# Binder changes across the surface of a DUF1289 domain-containing protein

The target was a DUF1289 domain-containing protein from Verrucomicrobiaceae.

Target sequence: MSASNTNWVCFVCRTSRREPKTSKCIPTCHDCGAECYHIGSKVEVPKREAVKEWRELQAECQRRLDAWREGRQLWRVQRQHFLEKEIARMEALPLNKNRTQKIRELQGELARLLEL

Starting binder sequence: NYEHYNPPVLFALEMFAMMVPEQGVDKMSLKEQKEKMKMAYKSFHEDDELDDEEAEELLELFKEYKKEQ

This is the structural model for those sequences.
Amino acid sequence: MSASNTNWVCFVCRTSRREPKTSKCIPTCHDCGAECYHIGSKVEVPKREAVKEWRELQAECQRRLDAWREGRQLWRVQRQHFLEKEIARMEALPLNKNRTQKIRELQGELARLLEL
Amino acid sequence: NYEHYNPPVLFALEMFAMMVPEQGVDKMSLKEQKEKMKMAYKSFHEDDELDDEEAEELLELFKEYKKEQ
């Protein structure tokens, strides 16, 4: 079921809360105040006393965050390389209005990417 | 500026910004904007999808995000 809400958990208290998918801020645990971790709408929240399942969930959440950060960096490098190559390719083409505008667009995207 | 945004939302906004041409959102239909936002969100959340209303909410947040740039 696609829900407007998604699950966040507190690994300190082994509790969960639901928040809108579009919520801007990281929710905090009602019991201890720690920042919660997003686990999504499809992952089942373990019973509070199921310590082993909570440890496995925590490890999986950390793996997902780490993998996402690495993929984001790789994507940035690959996108930068693509843009630099495409700009060079376009610069080798005959001059015309469309070429100049396209190069400007690509240079703008490259500049925005480098600011990240 | 962005440290208080939850990671799924922050990443969707960043991905959307990189997917949109420099001429910006004004050159895209609302339907295309929503489709692009849904794609951006899904790149972080393979298991979750936005509906149209949720995509529109993130597009509104994107306006705030750009102002903070």

All structures and outcomes below are a structure prediction model's view of the interface; none was measured in a laboratory.

## Helix 3 and the acidic loop

Round 1 took the starting design as the parent sequence and made a single change, Y41F. Y41 sits on binder helix 3, where its ring packed against target K21. The model said Y41F would leave the interface with the target intact, so the parent sequence stayed. F41 had no steady target contact, and binder D47 also lost its packing on target K42. The tyrosine's contact with K21 probably contributed little.

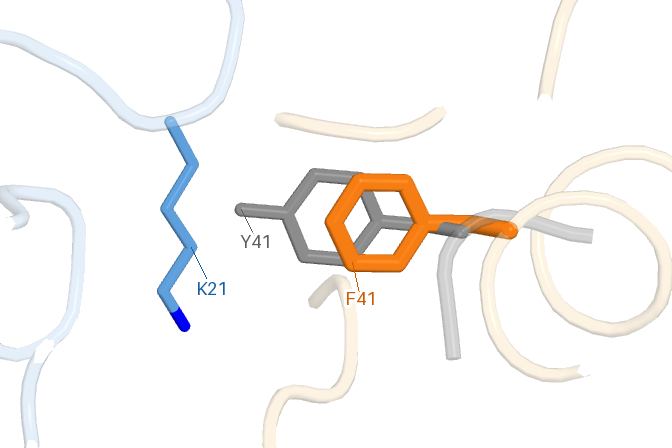
Close-up of Y41F, with the old side chain in gray, the new one in orange and target K21 in blue. These views use one predicted model apiece and draw its polar contacts as dashes; only those that persist from model to model count as bonds in the text.

Round 2 tested E49D in the loop after helix 3. The backbone of E49 hydrogen-bonded to target K21. Variant E49D was annotated as affinity-preserving, a predicted tie that left the parent sequence in place. D49 kept the same backbone hydrogen bond, which may be why shortening the side chain mattered so little.

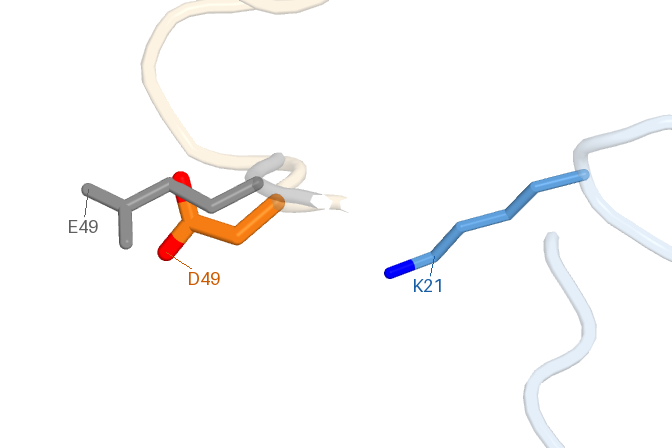
Close-up of E49D beside target K21.

Round 3 joined helix 1 to helix 3 with E14D/Y41Q. E14 formed a salt bridge with target R72, while Y41 packed on target K21. In our computational screen, E14D/Y41Q was predicted to leave binding unchanged, and the parent sequence was kept. D14 retained the salt bridge and also packed on R72, whereas Q41 had no steady contact. Binder H45 gained contacts with target R64, and D48 gained a hydrogen bond to target H38. The preserved negative charge at position 14 probably helped hold the interface.

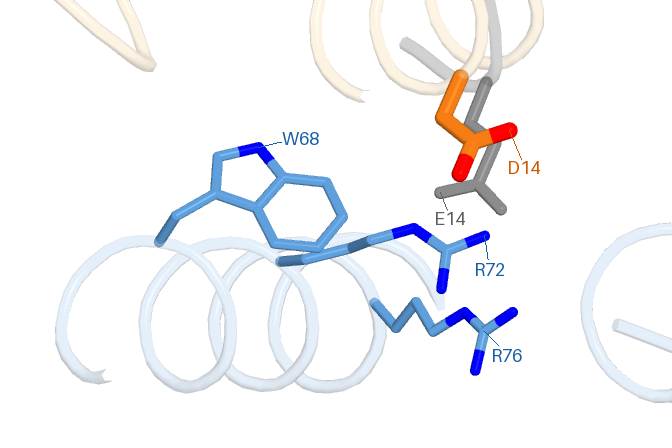
Close-up of E14D near target W68, R72 and R76.

## Helix 4 and the N-terminal loop

Round 4 placed two arginines on helix 4 with E57R/L61R. E57 hydrogen-bonded to and packed on target T22; L61 made only marginal contact with target T22 and K24. When E57R/L61R was applied, contact with the target was expected to persist unchanged, so the parent sequence stood. R57 still packed on T22, and R61 packed on K24 while its side chain hydrogen-bonded to the backbone of T22. Binder D48 exchanged a hydrogen bond to target S41 for a salt bridge with K21. The new hydrogen bond may have been offset by placing positive charge near K24.

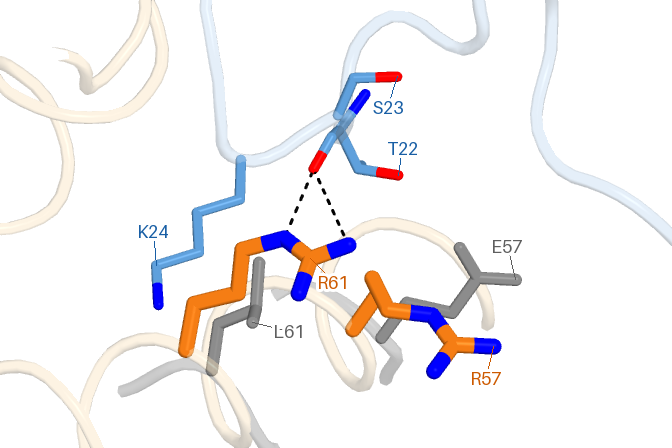
Close-up of E57R and L61R around target T22, S23 and K24.

Round 5 tested N6P/E54D. In the N-terminal loop, N6 packed on target W8 and I26, its side chain hydrogen-bonded to the backbone of S23, and its backbone paired with that of K24. On helix 4, E54 packed on target T22. The model said N6P/E54D would strengthen the interface with the target, a plain predicted gain, and both changes were carried forward. P6 packed on W8, S23, K24, C25 and I26, while D54 touched S4 as well as T22. Broader nonpolar packing by proline is a plausible reason, but the two changes were not separated.

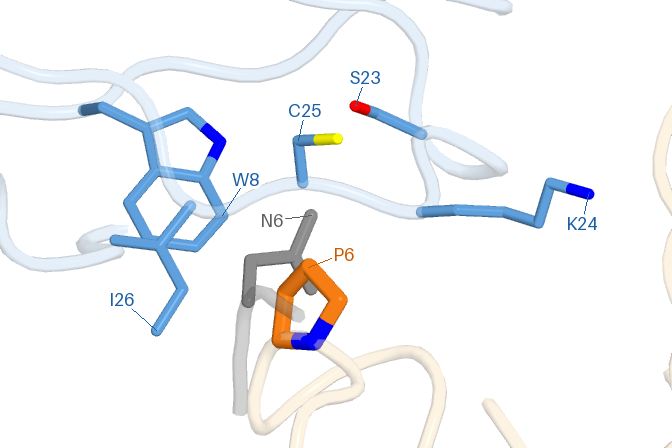
Close-up of N6P among target W8, S23, K24, C25 and I26.

Round 6 returned to the N-terminal loop with E3S/P6S. In the new parent sequence, E3 formed a salt bridge with target R72, and P6 packed across W8 and the S23 to I26 stretch. Variant E3S/P6S was annotated as affinity-preserving, again only a prediction, and the parent sequence remained. S3 lost its contact with R72. S6 packed only on W8, but its side chain hydrogen-bonded to the backbone of S23 and its backbone to that of K24. Those polar contacts may have compensated for the lost packing and charge pairing.

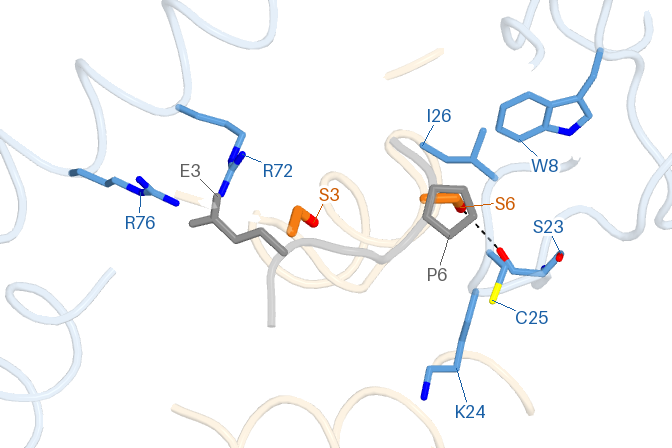
Close-up of E3S and P6S near target W8, S23, K24, C25, I26, R72 and R76.

## Helix 1 and its charged neighbors

Round 7 changed two helix 1 positions with L10R/M18E. L10 lay at the edge of target R72, and M18 packed on target W75. In our computational screen, L10R/M18E was predicted to weaken binding, so the parent sequence was retained. The binder's pose shifted. E18 formed salt bridges with target R72 and R76, but R10 had no steady contact, and binder D48 lost contacts with T6 and G40. Bringing another positive charge toward an arginine-rich surface may have been unfavorable, though the pair does not show which change was responsible.

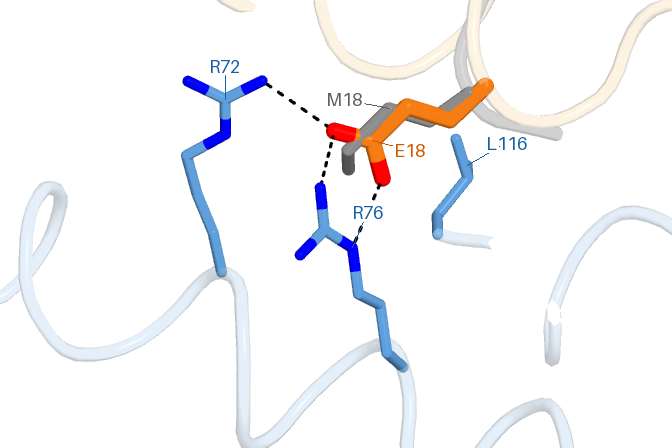
Close-up of M18E near target R72, R76 and L116, with the old binder laid onto the new pose.

Round 8 paired E14K on helix 1 with D54N on helix 4. E14 formed salt bridges with target R72 and R76, and D54 packed on target S4 and T22. When E14K/D54N was applied, contact with the target was predicted to weaken, and the parent sequence held. K14 sat close to R72 with the same charge, while N54 kept S4 but lost T22. Repulsion at position 14 is a likely contributor, although D54N may also have played a part.

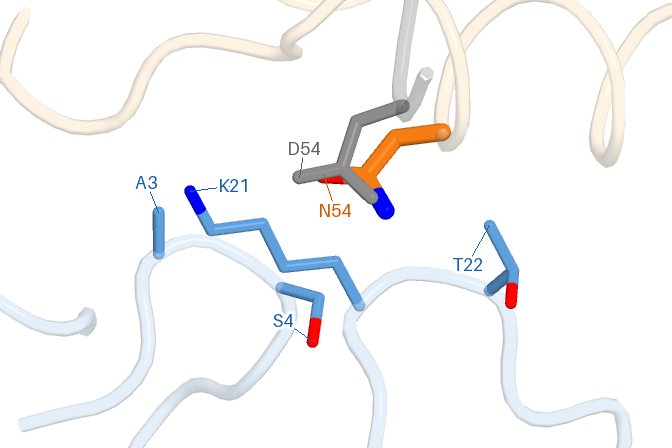
Close-up of D54N near target A3, S4, K21 and T22.

## The H45 loop, helix 2 and L50

Round 9 made one change, H45D, in the loop after helix 3, where H45 packed on target H38. The model said H45D would leave the interface with the target intact, and the parent sequence did not change. D45 gave up H38 and formed a salt bridge with target R64. One contact probably made up for the other.

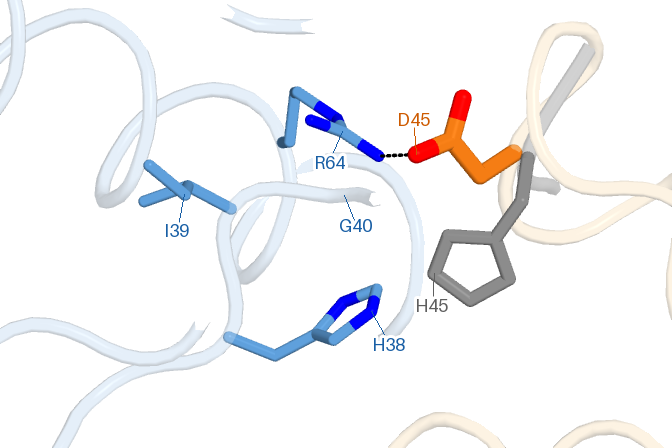
Close-up of H45D near target H38, I39, G40 and R64.

Round 10 combined E22K on helix 2 with L50E in the loop before helix 4. E22 had no steady target contact, whereas L50 packed on target K21. Variant E22K/L50E was annotated as affinity-lowering, a computed loss, so the parent sequence stayed. The model gave no placement reliable enough to read new contacts. The contacts do not explain the result, especially as a glutamate near K21 could have seemed favorable.

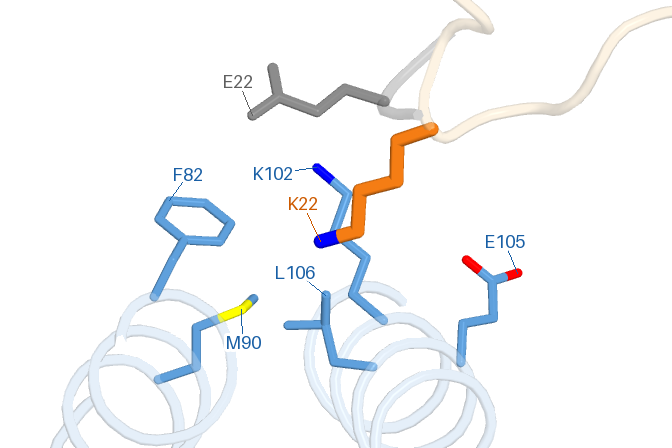
Close-up of E22K near target F82, M90, K102, E105 and L106, with the variant laid onto the earlier design's pose.

## The helix 1 face and its aromatic partners

Round 11 tested E14L/F44L. E14 formed salt bridges with target R72 and R76 from helix 1, and F44 packed on target W68 from helix 3. In our computational screen, E14L/F44L was predicted to weaken binding by a large margin, leaving the parent sequence in place. No trustworthy pose emerged. Losing a charge partner for the arginines and an aromatic partner for W68 may both have mattered, but their effects cannot be separated.

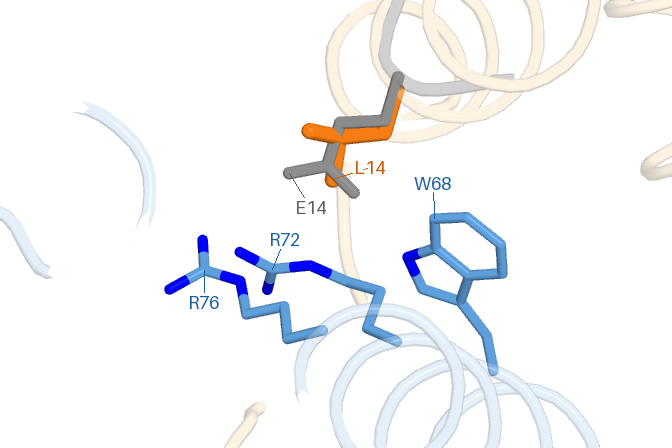
Close-up of E14L near target W68, R72 and R76, with the variant laid onto the earlier design's pose.

Round 12 tested N1R/V9E. N1, at the binder's start, had no steady target contact; V9, on helix 1, packed on target T22. When N1R/V9E was applied, contact with the target was predicted to weaken greatly, and the parent sequence was kept. The model could not place this variant dependably. Putting a charge where a nonpolar valine had packed is a plausible cause, though N1R was not tested apart from it.

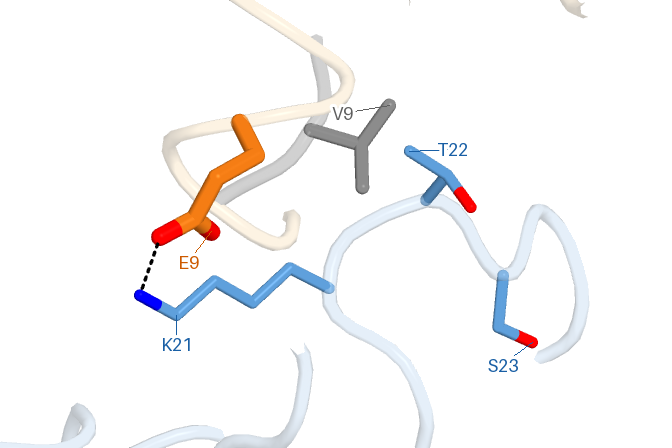
Close-up of V9E near target K21, T22 and S23.

## From W75 to the S41 loop

Round 13 combined M18R on helix 1 with D48E in the loop after helix 3. M18 packed on target W75. D48 hydrogen-bonded to target T6 and S41 and packed on K21 and G40. The model said M18R/D48E would strengthen the interface with the target, by a large predicted margin, and both changes entered the parent sequence. R18 still packed on W75. E48 kept its hydrogen bonds, packed on G40 and S41, and formed a salt bridge with K21. That charge pairing may have helped, but neither change was isolated.

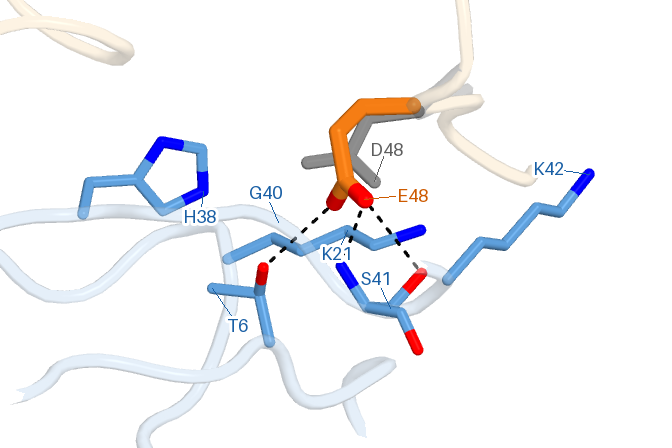
Close-up of D48E near target T6, K21, H38, G40, S41 and K42.

Round 14 tested P6M/E14Y. P6 packed on target W8, S23, K24, C25 and I26, and E14 formed a salt bridge with target R72. Variant P6M/E14Y was annotated as strongly affinity-lowering in this prediction, so the parent sequence stood. Its predicted pose was too uncertain for contacts to be assigned. Losing the negative charge opposite R72 may have contributed, but the larger side chain at position 6 could also have been at fault.

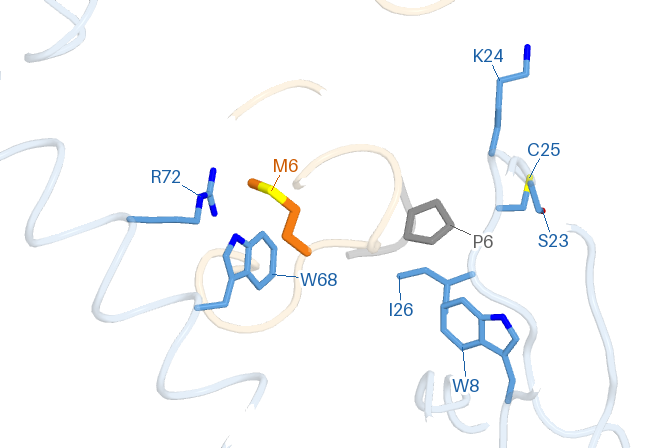
Close-up of P6M near target W8, S23, K24, C25, I26, W68 and R72, with the variant laid onto the earlier design's pose.

Round 15 tested E14D/D54E, which swapped side-chain length at two acidic positions. E14 formed a salt bridge with target R72, and D54 hydrogen-bonded to S4 and packed on T22. In our computational screen, E14D/D54E was predicted to weaken binding, and the parent sequence remained. Yet D14 kept its salt bridge and added packing on W68, while E54 preserved the contacts of D54. The listed contacts do not account for the loss.

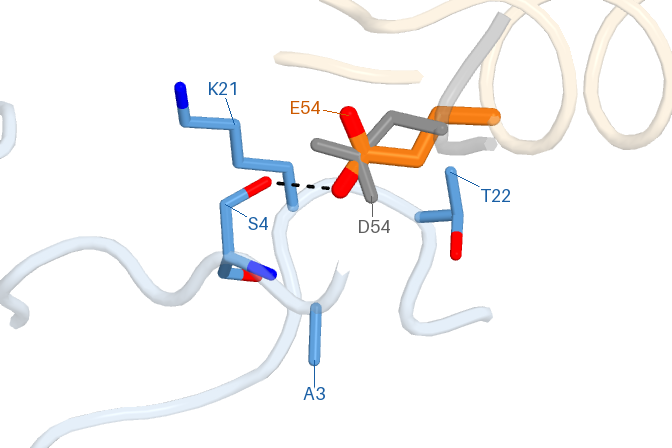
Close-up of D54E near target A3, S4, K21 and T22.

Round 16 made one change, F11H, on helix 1, where F11 packed on target W68. When F11H was applied, contact with the target was predicted to strengthen, a plain gain, and H11 was carried forward. H11 still packed on W68 and added a hydrogen bond to it, even as the E48 salt bridge with K21 disappeared. Combining aromatic and polar character probably suited W68.

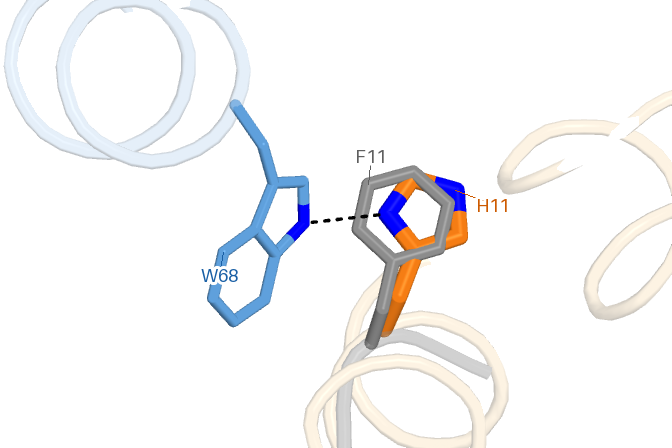
Close-up of F11H against target W68.

## The final binder

The design from round 16 was the overall best, predicted to be far better than the start. It carried N6P, F11H, M18R, D48E and E54D.

Final binder sequence: NYEHYPPPVLHALEMFARMVPEQGVDKMSLKEQKEKMKMAYKSFHEDEELDDEDAEELLELFKEYKKEQ

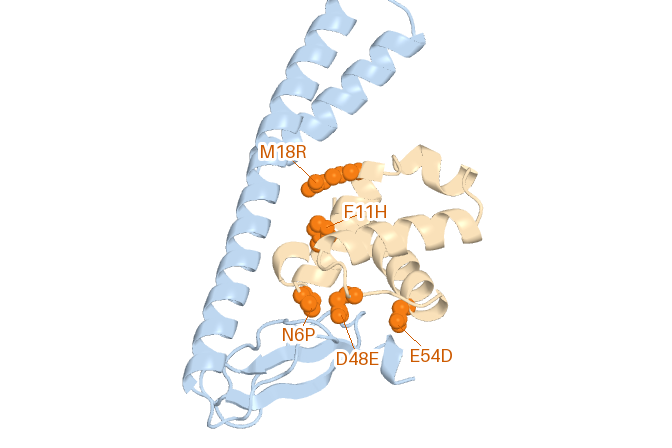
The whole final complex, with the target in pale blue, the binder in pale orange and the side chains that differ from the start as orange spheres.

## What this target wants from a binder

The predictions favor a helix 1 that presents an aromatic ring with polar character to target W68: H11 was the clearest case, because it was tested alone. F44 also packs on W68, and losing it coincided with a large predicted drop. Position 14 favors an acid facing R72. Glutamate is the safer choice, since aspartate held in one pair and lost in another; lysine, leucine and tyrosine appeared only in losing pairs. Position 18 favors arginine against W75, and position 9 a small nonpolar residue against T22.

At position 6, compact proline belonged to a winning pair, serine to a neutral one and methionine to a losing one. An acid at 48 suits the T6, G40 and S41 region, with glutamate in the final design. Aspartate at 54 is favored near S4 and T22, though its own effect was never isolated. Leucine at 50 is best kept.

Positions 41, 45, 49, 57 and 61 tolerated the changes tried. The main things to avoid are positive charge facing R72, loss of the acid at 14, and a charge in place of V9, with the caution that the evidence for each came from paired changes.